# Design review: a helical minibinder against an Spx/MgsR regulator

The target was a transcriptional regulator of the Spx/MgsR family from Eubacterium cellulosolvens, and the sequence used may be a single domain of it.

Target sequence: MVKVYCDSECSTCRKALNWLDENRIDYTVIDIRENHPDEWTLRRWRKKSGLPLQRFFNTSSRRYREMGLSKKLQGMSEKEMYKLLASDGMLVSRPLVVTDHSVLAGFREAEWMNGEFDYLS

Starting design, a 91-residue minibinder: MDEEELRRLTARALEILLERFPDKADVITAGLEEQYRIVREGGEPEELRAVRARVIAEFEGEEQRAAFRAWREAFRELYRLYKRIRERRRR

Co-folded model of the target and the binder:
């Protein structure tokens, strides 16, 4: 099962969905604005991804810039980061791809070529 | 028997890929030999993805995207056999 958390107005999300379509990967789209992850979910997703927690922040967002997070995160505990991400879906990276054993954060074609995408759909 | 089917499907995949990318014959052949061993042994899905990644890395630009699609297409039938082998080994 491939679940894609994304924002329909995001151009990167549209590129990612097109990439999945071109590669004949079946997926379900979940609107991240209406279904953003809570703290417990983020902890599980971070573990499945093997990525640093900073990868889960939407660094392209105006909110990220206005809050000065590029510097503030350096002094922020992971506990505080999880609470911040859970409080505001606009700060969460998109697209996020959740599969049975992995999570991909943001659209990075090289990483997605190594993703848990079974060919048989 | 599974081993005969695996040989046949691997040979078919090799034929298809070499016809499309004859100037990458060495890397494709090496990758399919490694994939054959992994499938026969019921290895982890990550091992199959790693082989694909190494082969695809030898391509560039638009050809890399074409190779990624071609590899997944050529592996389609073999993937079903792989899943069957893995289920028997996991009990």
């Amino acid at each position: 099962m491939v679940k894609v958390y994304c924002d329909s107005e995001c151009s990167t999300c549209r590129k990612a969905l097109n990439w999945l379509d071109e590669n004949r990967i079946d997926y379900t789209v979940i609107d991240i604005r209406e279904n953003h992850p809570d703290e417990w979910t983020l902890r599980r997703w971070r573990k499945k991804s093997g990525l640093p927690l900073q990868r889960f922040f939407n660094t392209s967002s105006r909110r990220y810039r206005e809050m000065g997070l590029s510097k503030k995160l350096q002094g922020m505990s992971e506990k505080e980061m999880y609470k911040l991400l859970a409080s505001d879906g606009m700060l969460v990276s998109r697209p996020l791809v959740v599969t049975d054993h992995s999570v991909l954060a943001g659209f990075r074609e090289a990483e997605w070529m190594n993703g848990e995408f079974d060919y048989l759909s | 028997m599974d081993e005969e089917e695996l040989r046949r499907l691997t040979a078919r995949a090799l034929e298809i890929l070499l016809e499309r990318f004859p100037d990458k014959a060495d890397v494709i052949t090496a990758g399919l030999e490694e994939q054959y061993r992994i499938v026969r042994e019921g290895g982890e899905p990550e091992e199959l993805r790693a082989v694909r990644a190494r082969v695809i890395a030898e391509f560039e630009g638009e050809e890399q995207r074409a190779a990624f699609r071609a590899w997944r297409e050529a592996f389609r039938e073999l993937y079903r056999l792989y899943k069957r082998i893995r289920e028997r080994r996991r009990r």

Nothing was tested at the bench: all structures and effects on binding were computed.

The starting design sat against the target with its third and fourth helices. From helix 3, R49 lay against target E116, and R52 hydrogen-bonded to the backbone of target M113. From helix 4, F68 rested on target W19, N23 and M113, while R65, R69 and E73 formed salt bridges with target E109, E22 and R24, respectively. Binder R72, R76 and Y79 reached the target's C-terminal loop around D118, Y119 and L120.

Each mutant was made from the running best, initially this design, and compared with it.

## The W19 and M113 patch and its surroundings

F68E put a carboxylate in place of the binder ring that rested on target W19, N23 and M113. The mutation was predicted to be deleterious. No reliable pose emerged, but a charge would plausibly be costly to bury against tryptophan and methionine.

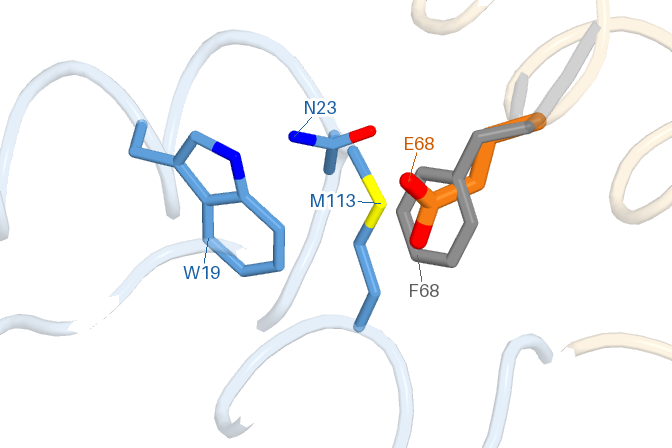
F68E laid onto the earlier pose, with the old side chain gray, the new one orange, and target W19, N23 and M113 blue. Throughout, dashed lines are the polar contacts of just the one model drawn; the text counts only contacts that most of the models share.

R76Y replaced a helix 4 arginine that leaned on target L120. This mutant ranked lower and could not be placed with confidence. A rigid ring may have fitted beside the target's tail less easily than a flexible side chain.

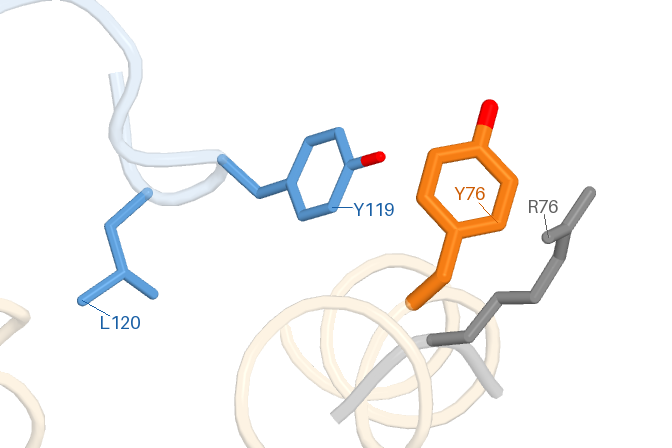
R76Y with target Y119 and L120.

R52E reversed the charge of the helix 3 residue that hydrogen-bonded to the backbone of target M113. The change was expected to hurt, and the binding mode became uncertain. Glutamate cannot donate that bond, and the acidic C-terminal loop may also have repelled it.

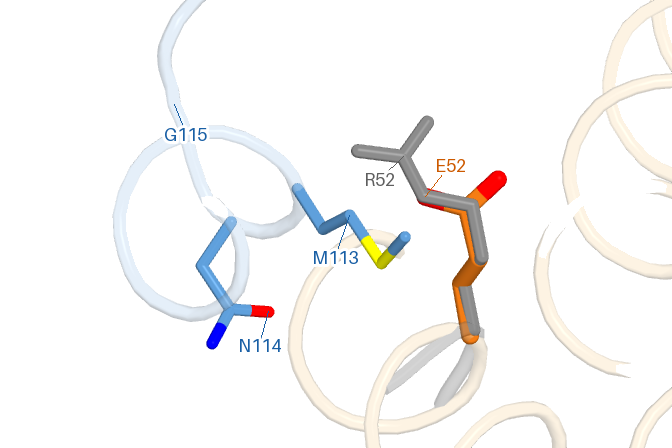
R52E laid onto the earlier pose, with target M113, N114 and G115.

R72G removed a helix 4 side chain that bonded to the backbone of target N23 and lay against I25 and Y119. It was predicted to be neutral and was not kept. Glycine only grazed Y119, and the binder's R52 backbone bond and E73 salt bridge disappeared. A new contact between binder R80 and target S121 may have offset part of the loss.

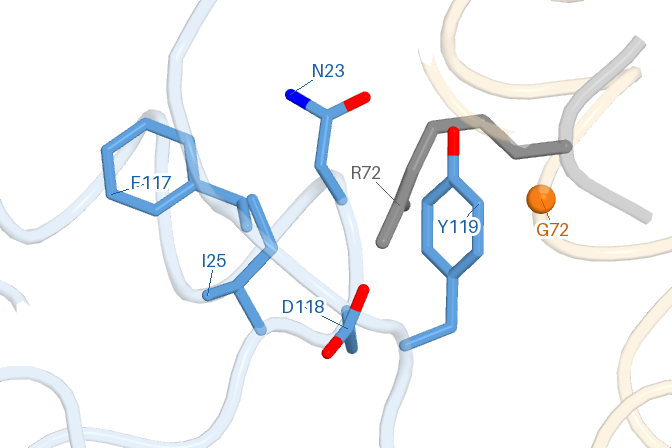
R72G with target N23, I25, F117, D118 and Y119.

A53D and R69I came together, changing a helix 3 alanine that brushed target N114 and the helix 4 arginine paired with target E22. The result was a poorer predicted binder with no dependable pose. Adding an acid and removing a base may both have been unfavorable near this acidic surface, but their effects were not separated.

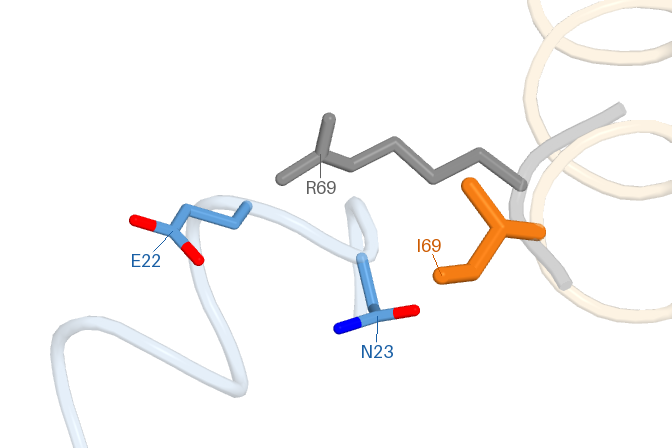
R69I with target E22 and N23.

F68Y added a hydroxyl to the ring on target W19, N23 and M113. It was predicted to be beneficial and gave a new running best. Tyrosine kept the same partners, while binder R69 gained a hydrogen bond to the backbone of target E22 and binder Y79 lost one to target D118. A ring with a polar tip may have suited this partly polar patch, although no bond from the hydroxyl was seen.

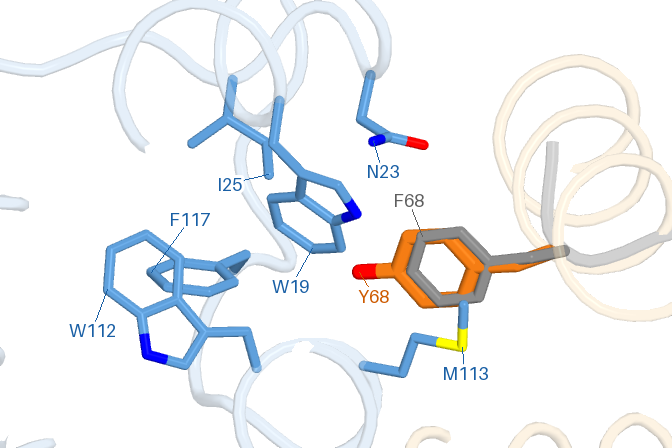
F68Y with target W19, N23, I25, W112, M113 and F117.

## The edges of the interface and the acidic loop

P45F enlarged a proline near the start of helix 3 that only just reached target D118. The mutant ranked about level with the running best and was set aside. Phenylalanine settled against target Y119, but binder R49 lost a salt bridge to D118, Y79 moved off D118, and R72 lost a bond to the backbone of target F117. The gain and losses may have cancelled.

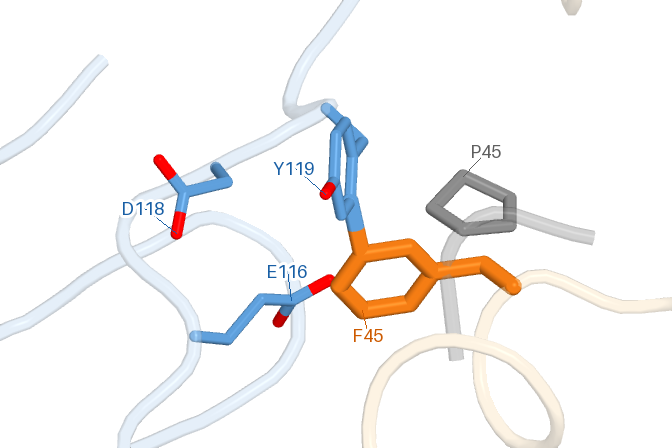
P45F with target E116, D118 and Y119.

E73Q neutralized the helix 4 glutamate paired with target R24. It was predicted to be harmless but was not carried forward. Glutamine found no lasting partner, and the links from binder R49 to target D118 and from binder R69 to the target E22 backbone lapsed. The R24 salt bridge thus appeared dispensable.

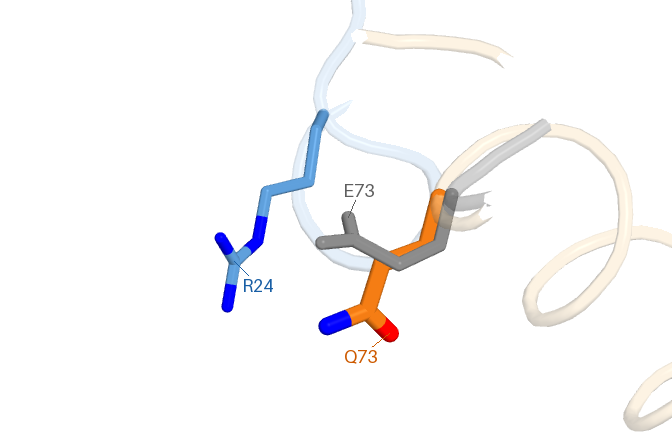
E73Q with target R24.

R49Q and Y68I altered both contact helices. Binder R49 had touched target E116 and formed a salt bridge with D118, while Y68 covered the W19 patch. The pair was predicted to be strongly deleterious, and no trustworthy pose was found. Losing the ring was a plausible cause, in line with F68E, but the lost charge could also have mattered.

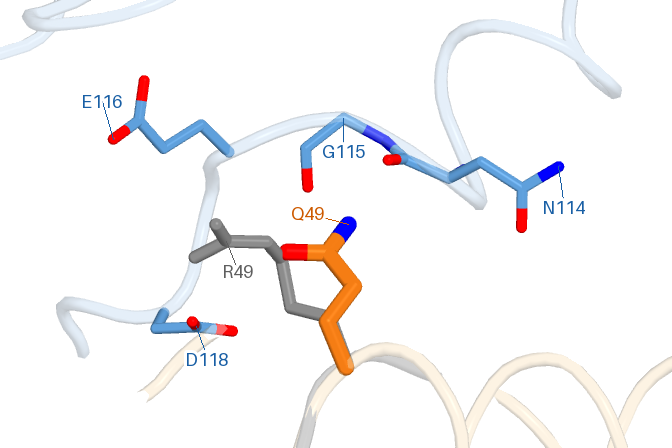
R49Q laid onto the earlier pose, with target N114, G115, E116 and D118.

## Around D118 and Y119

Y82H changed a residue far along helix 4 that had no consistent contact with the target. The mutant ranked higher and became the running best. Histidine merely skimmed target Y119, while the binder lost the R49 salt bridge to D118, the R69 bond to the E22 backbone and the Y79 contact with Y119. These contacts did not explain the gain.

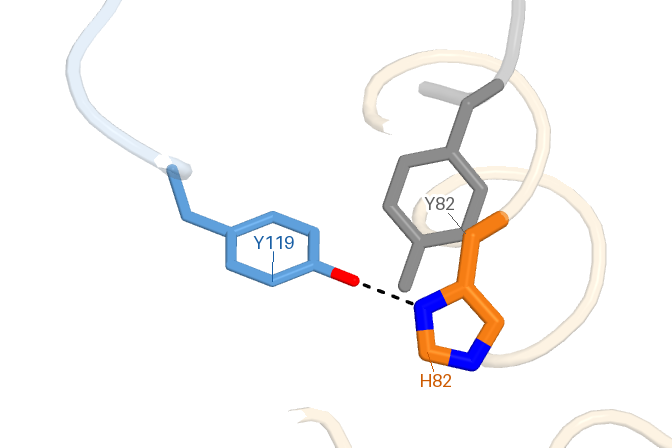
Y82H with target Y119.

L32V was then combined with P45F. Binder L32, in helix 2, had no stable target contact, and P45 by now lay against target Y119. This was a better predicted binder, and both mutations were kept. V32 stayed clear of the target, F45 and Y79 both met Y119, and binder R49 bonded to the backbone of target N114. Since P45F alone had been neutral before Y82H, the benefit could have come from L32V, the changed background or the combination.

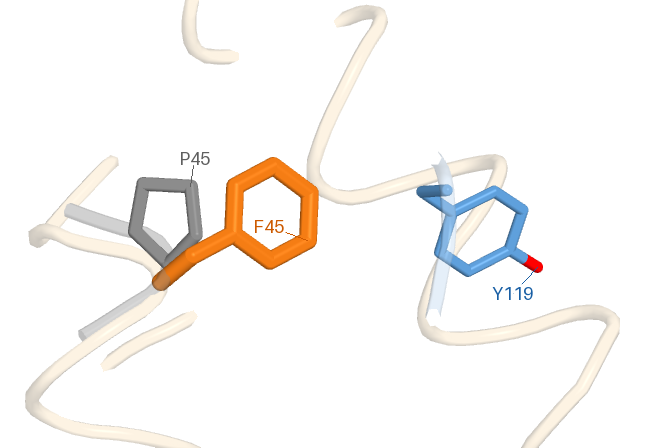
P45F with target Y119.

R52N and R72Y replaced arginines that both now formed salt bridges with target D118. R72 also touched target I25 and bonded to the N23 backbone. The mutant ranked far lower and had no convincing pose. Stripping positive charge from around D118 was a likely cause, with the earlier tolerance of R72G pointing tentatively toward R52.

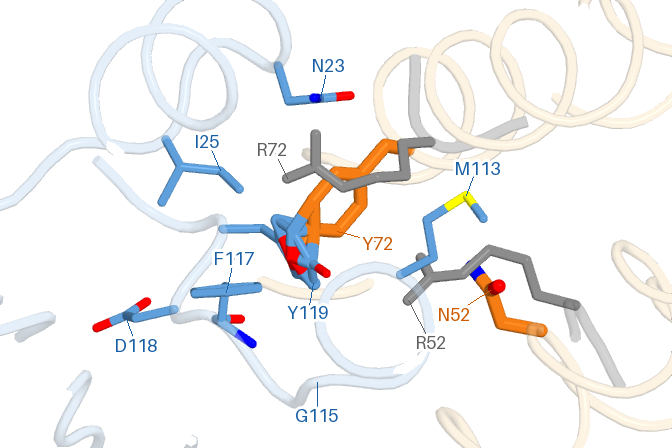
R72Y and R52N with target N23, I25, M113, G115, F117, D118 and Y119.

E77R reversed a helix 4 charge that lay at the fringe of target Y119. The mutation was predicted to be neutral and was dropped. Arginine made no persistent contact, suggesting that this position was too peripheral for its charge to matter.

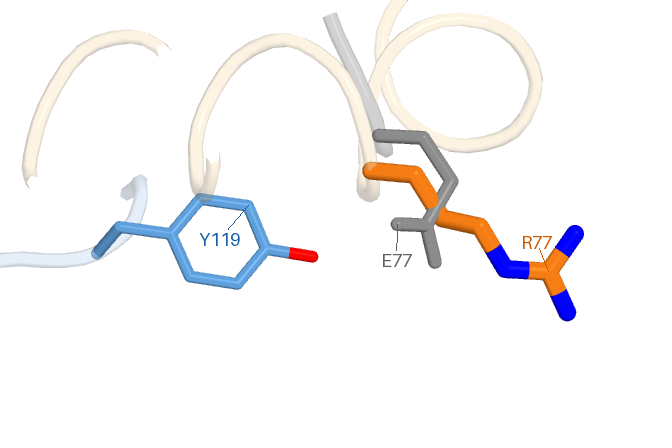
E77R with target Y119.

## Helices 3 and 4 along the target's tail

R49Y and A74F introduced an aromatic ring on each helix. Binder R49 had bonded to the backbone of target N114 and rested on E116, whereas A74 had no regular partner. Together they were expected to hurt badly. Y49 still touched E116 and hydrogen-bonded to D118, and F74 stayed off the target. Binder R52 gained a bond to the target G115 backbone, and binder F75 met D118. The added contacts did not account for the drop, which may have reflected lost charge at 49 or crowding at 74.

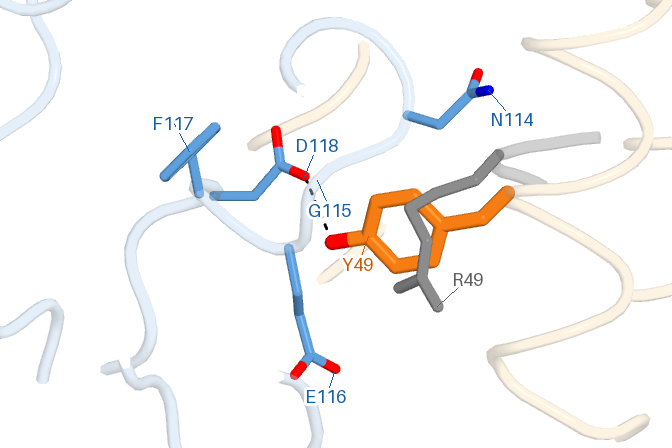
R49Y with target N114, G115, E116, F117 and D118.

E73V and F75I changed helix 4 residues that by then had no sustained target contact. The mutant was a far poorer predicted binder. Neither new residue engaged the target, though binder L48 reached target Y119 and binder R52 bonded to the M113 backbone. The cause may have lain within the binder, since β-branched residues tend to weaken helices and F75 may have supported the fold.

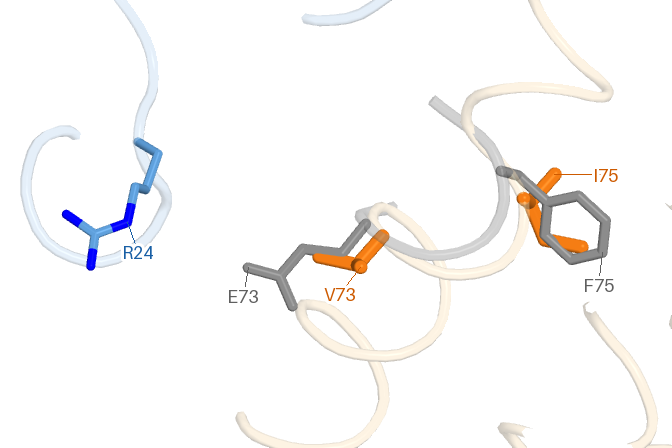
E73V and F75I with target R24.

R52N was next paired with R76Y. Binder R52 had formed a salt bridge with target D118, and R76 had a backbone hydrogen bond with target Y119. The combination was predicted to be very harmful. N52 held D118 by a hydrogen bond only, Y76 lost touch with the target, and binder R72 gained a bond to the target F117 backbone. Either mutation could have contributed, as R76Y had ranked lower alone, and so had every mutant lacking R52.

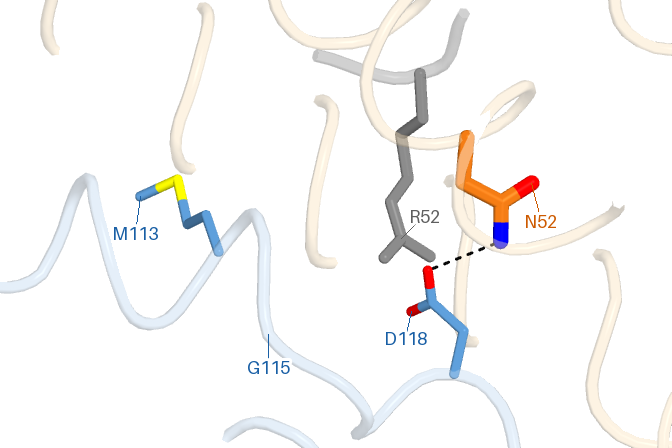
R52N with target M113, G115 and D118.

A53S and R76E changed the alanine beside target N114 and the arginine linked to target Y119. The pair was predicted to be harmless, leaving the running best unchanged. S53 hydrogen-bonded to N114 as binder R49 lost its bond there, and E76 lay against Y119. Binder R72 and K83 gained bonds to the backbones of target F117 and S121, respectively. Position 76 apparently did not need a positive charge, at least alongside S53.

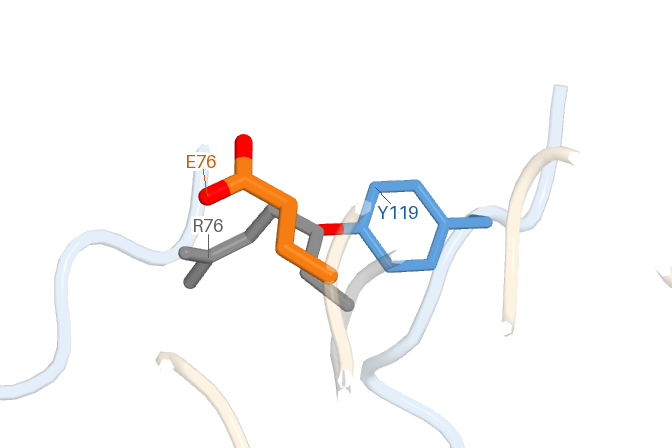
R76E with target Y119.

L48M in helix 3 and E60A in the following loop changed residues with no stable hold on the target. They were expected to help, and both entered the running best. M48 reached target Y119, binder H82 now lay against that tyrosine and hydrogen-bonded to it, and binder R49 formed a salt bridge with target E116. The longer methionine may have helped enclose Y119. A60 made no lasting contact, but removing an acid could also have favored an acidic target.

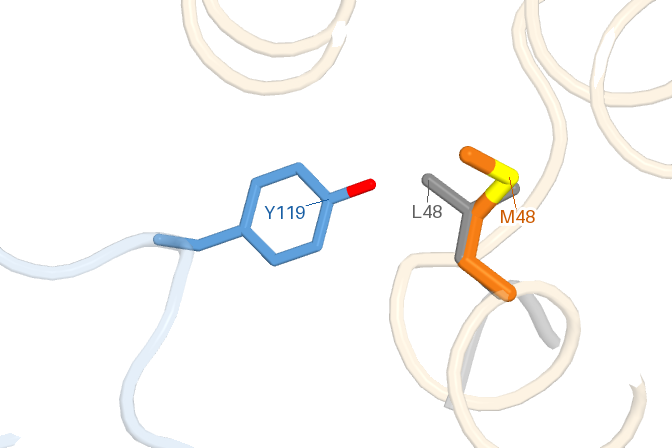
L48M with target Y119.

H82L replaced the histidine that touched and hydrogen-bonded to target Y119. The mutant ranked lower and was discarded. Leucine did not hold Y119, and binder M48 came away from it too. The R49 salt bridge to E116 and the packing of R72 against D118 were also lost, although R72 bonded to the target F117 backbone and binder R80 met target L120. Since histidine outranked both tyrosine and leucine, a compact polar ring seemed to suit this position.

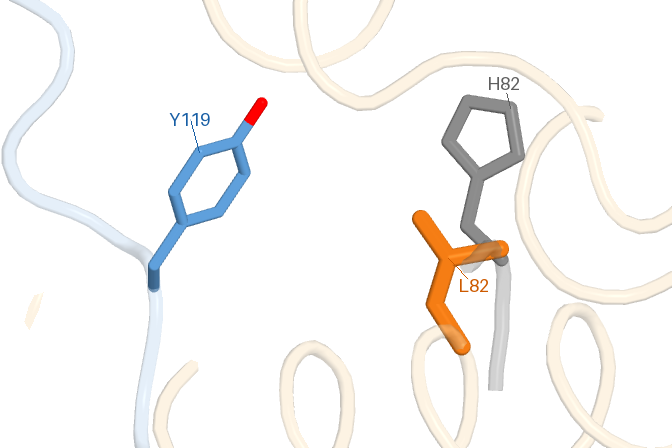
H82L with target Y119.

## The interface as a whole

The best design carried L32V, P45F, L48M, E60A, F68Y and Y82H. It ranked far higher than the start, and its interface was predicted with confidence.

Best design: MDEEELRRLTARALEILLERFPDKADVITAGVEEQYRIVREGGEFEEMRAVRARVIAEFAGEEQRAAYRAWREAFRELYRLHKRIRERRRR

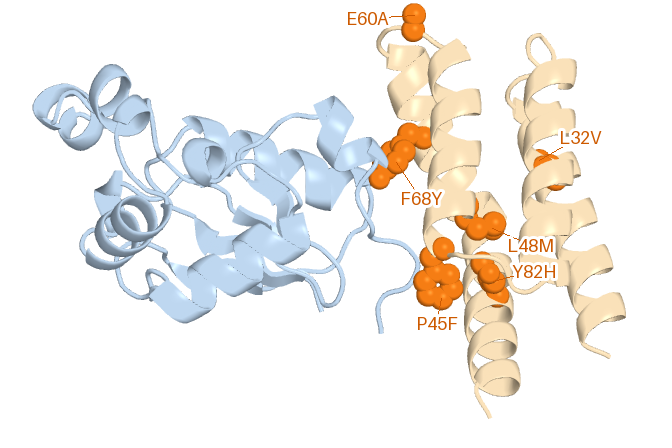
The final complex, with the target pale blue, the binder pale orange, and side chains that differ from the start as orange spheres.

The predictions favored an aromatic residue at binder position 68, preferably tyrosine, over target W19, N23 and M113. They also favored arginines facing the target's acids, with R49 at E116 and R52 at D118. The case was clearest for R52, because R49 was only changed alongside other mutations. R72 also paired with D118 but had been replaceable by glycine early on, and R65, paired with target E109, was never varied.

Around target Y119, the favored arrangement was a cradle of binder F45, M48, Y79, H82 and K83, combining nonpolar surface with a hydrogen bond from histidine. Of these, only H82 was shown to be beneficial in the predictions by single mutations.

The predictions argued against acids at binder positions 52 and 68 and tyrosine at 76. With less certainty, because the mutations came in pairs, they also argued against isoleucine at 68, the more acidic A53D and R69I combination, and bulky or β-branched replacements at positions 73 to 75, even where those residues did not touch the target.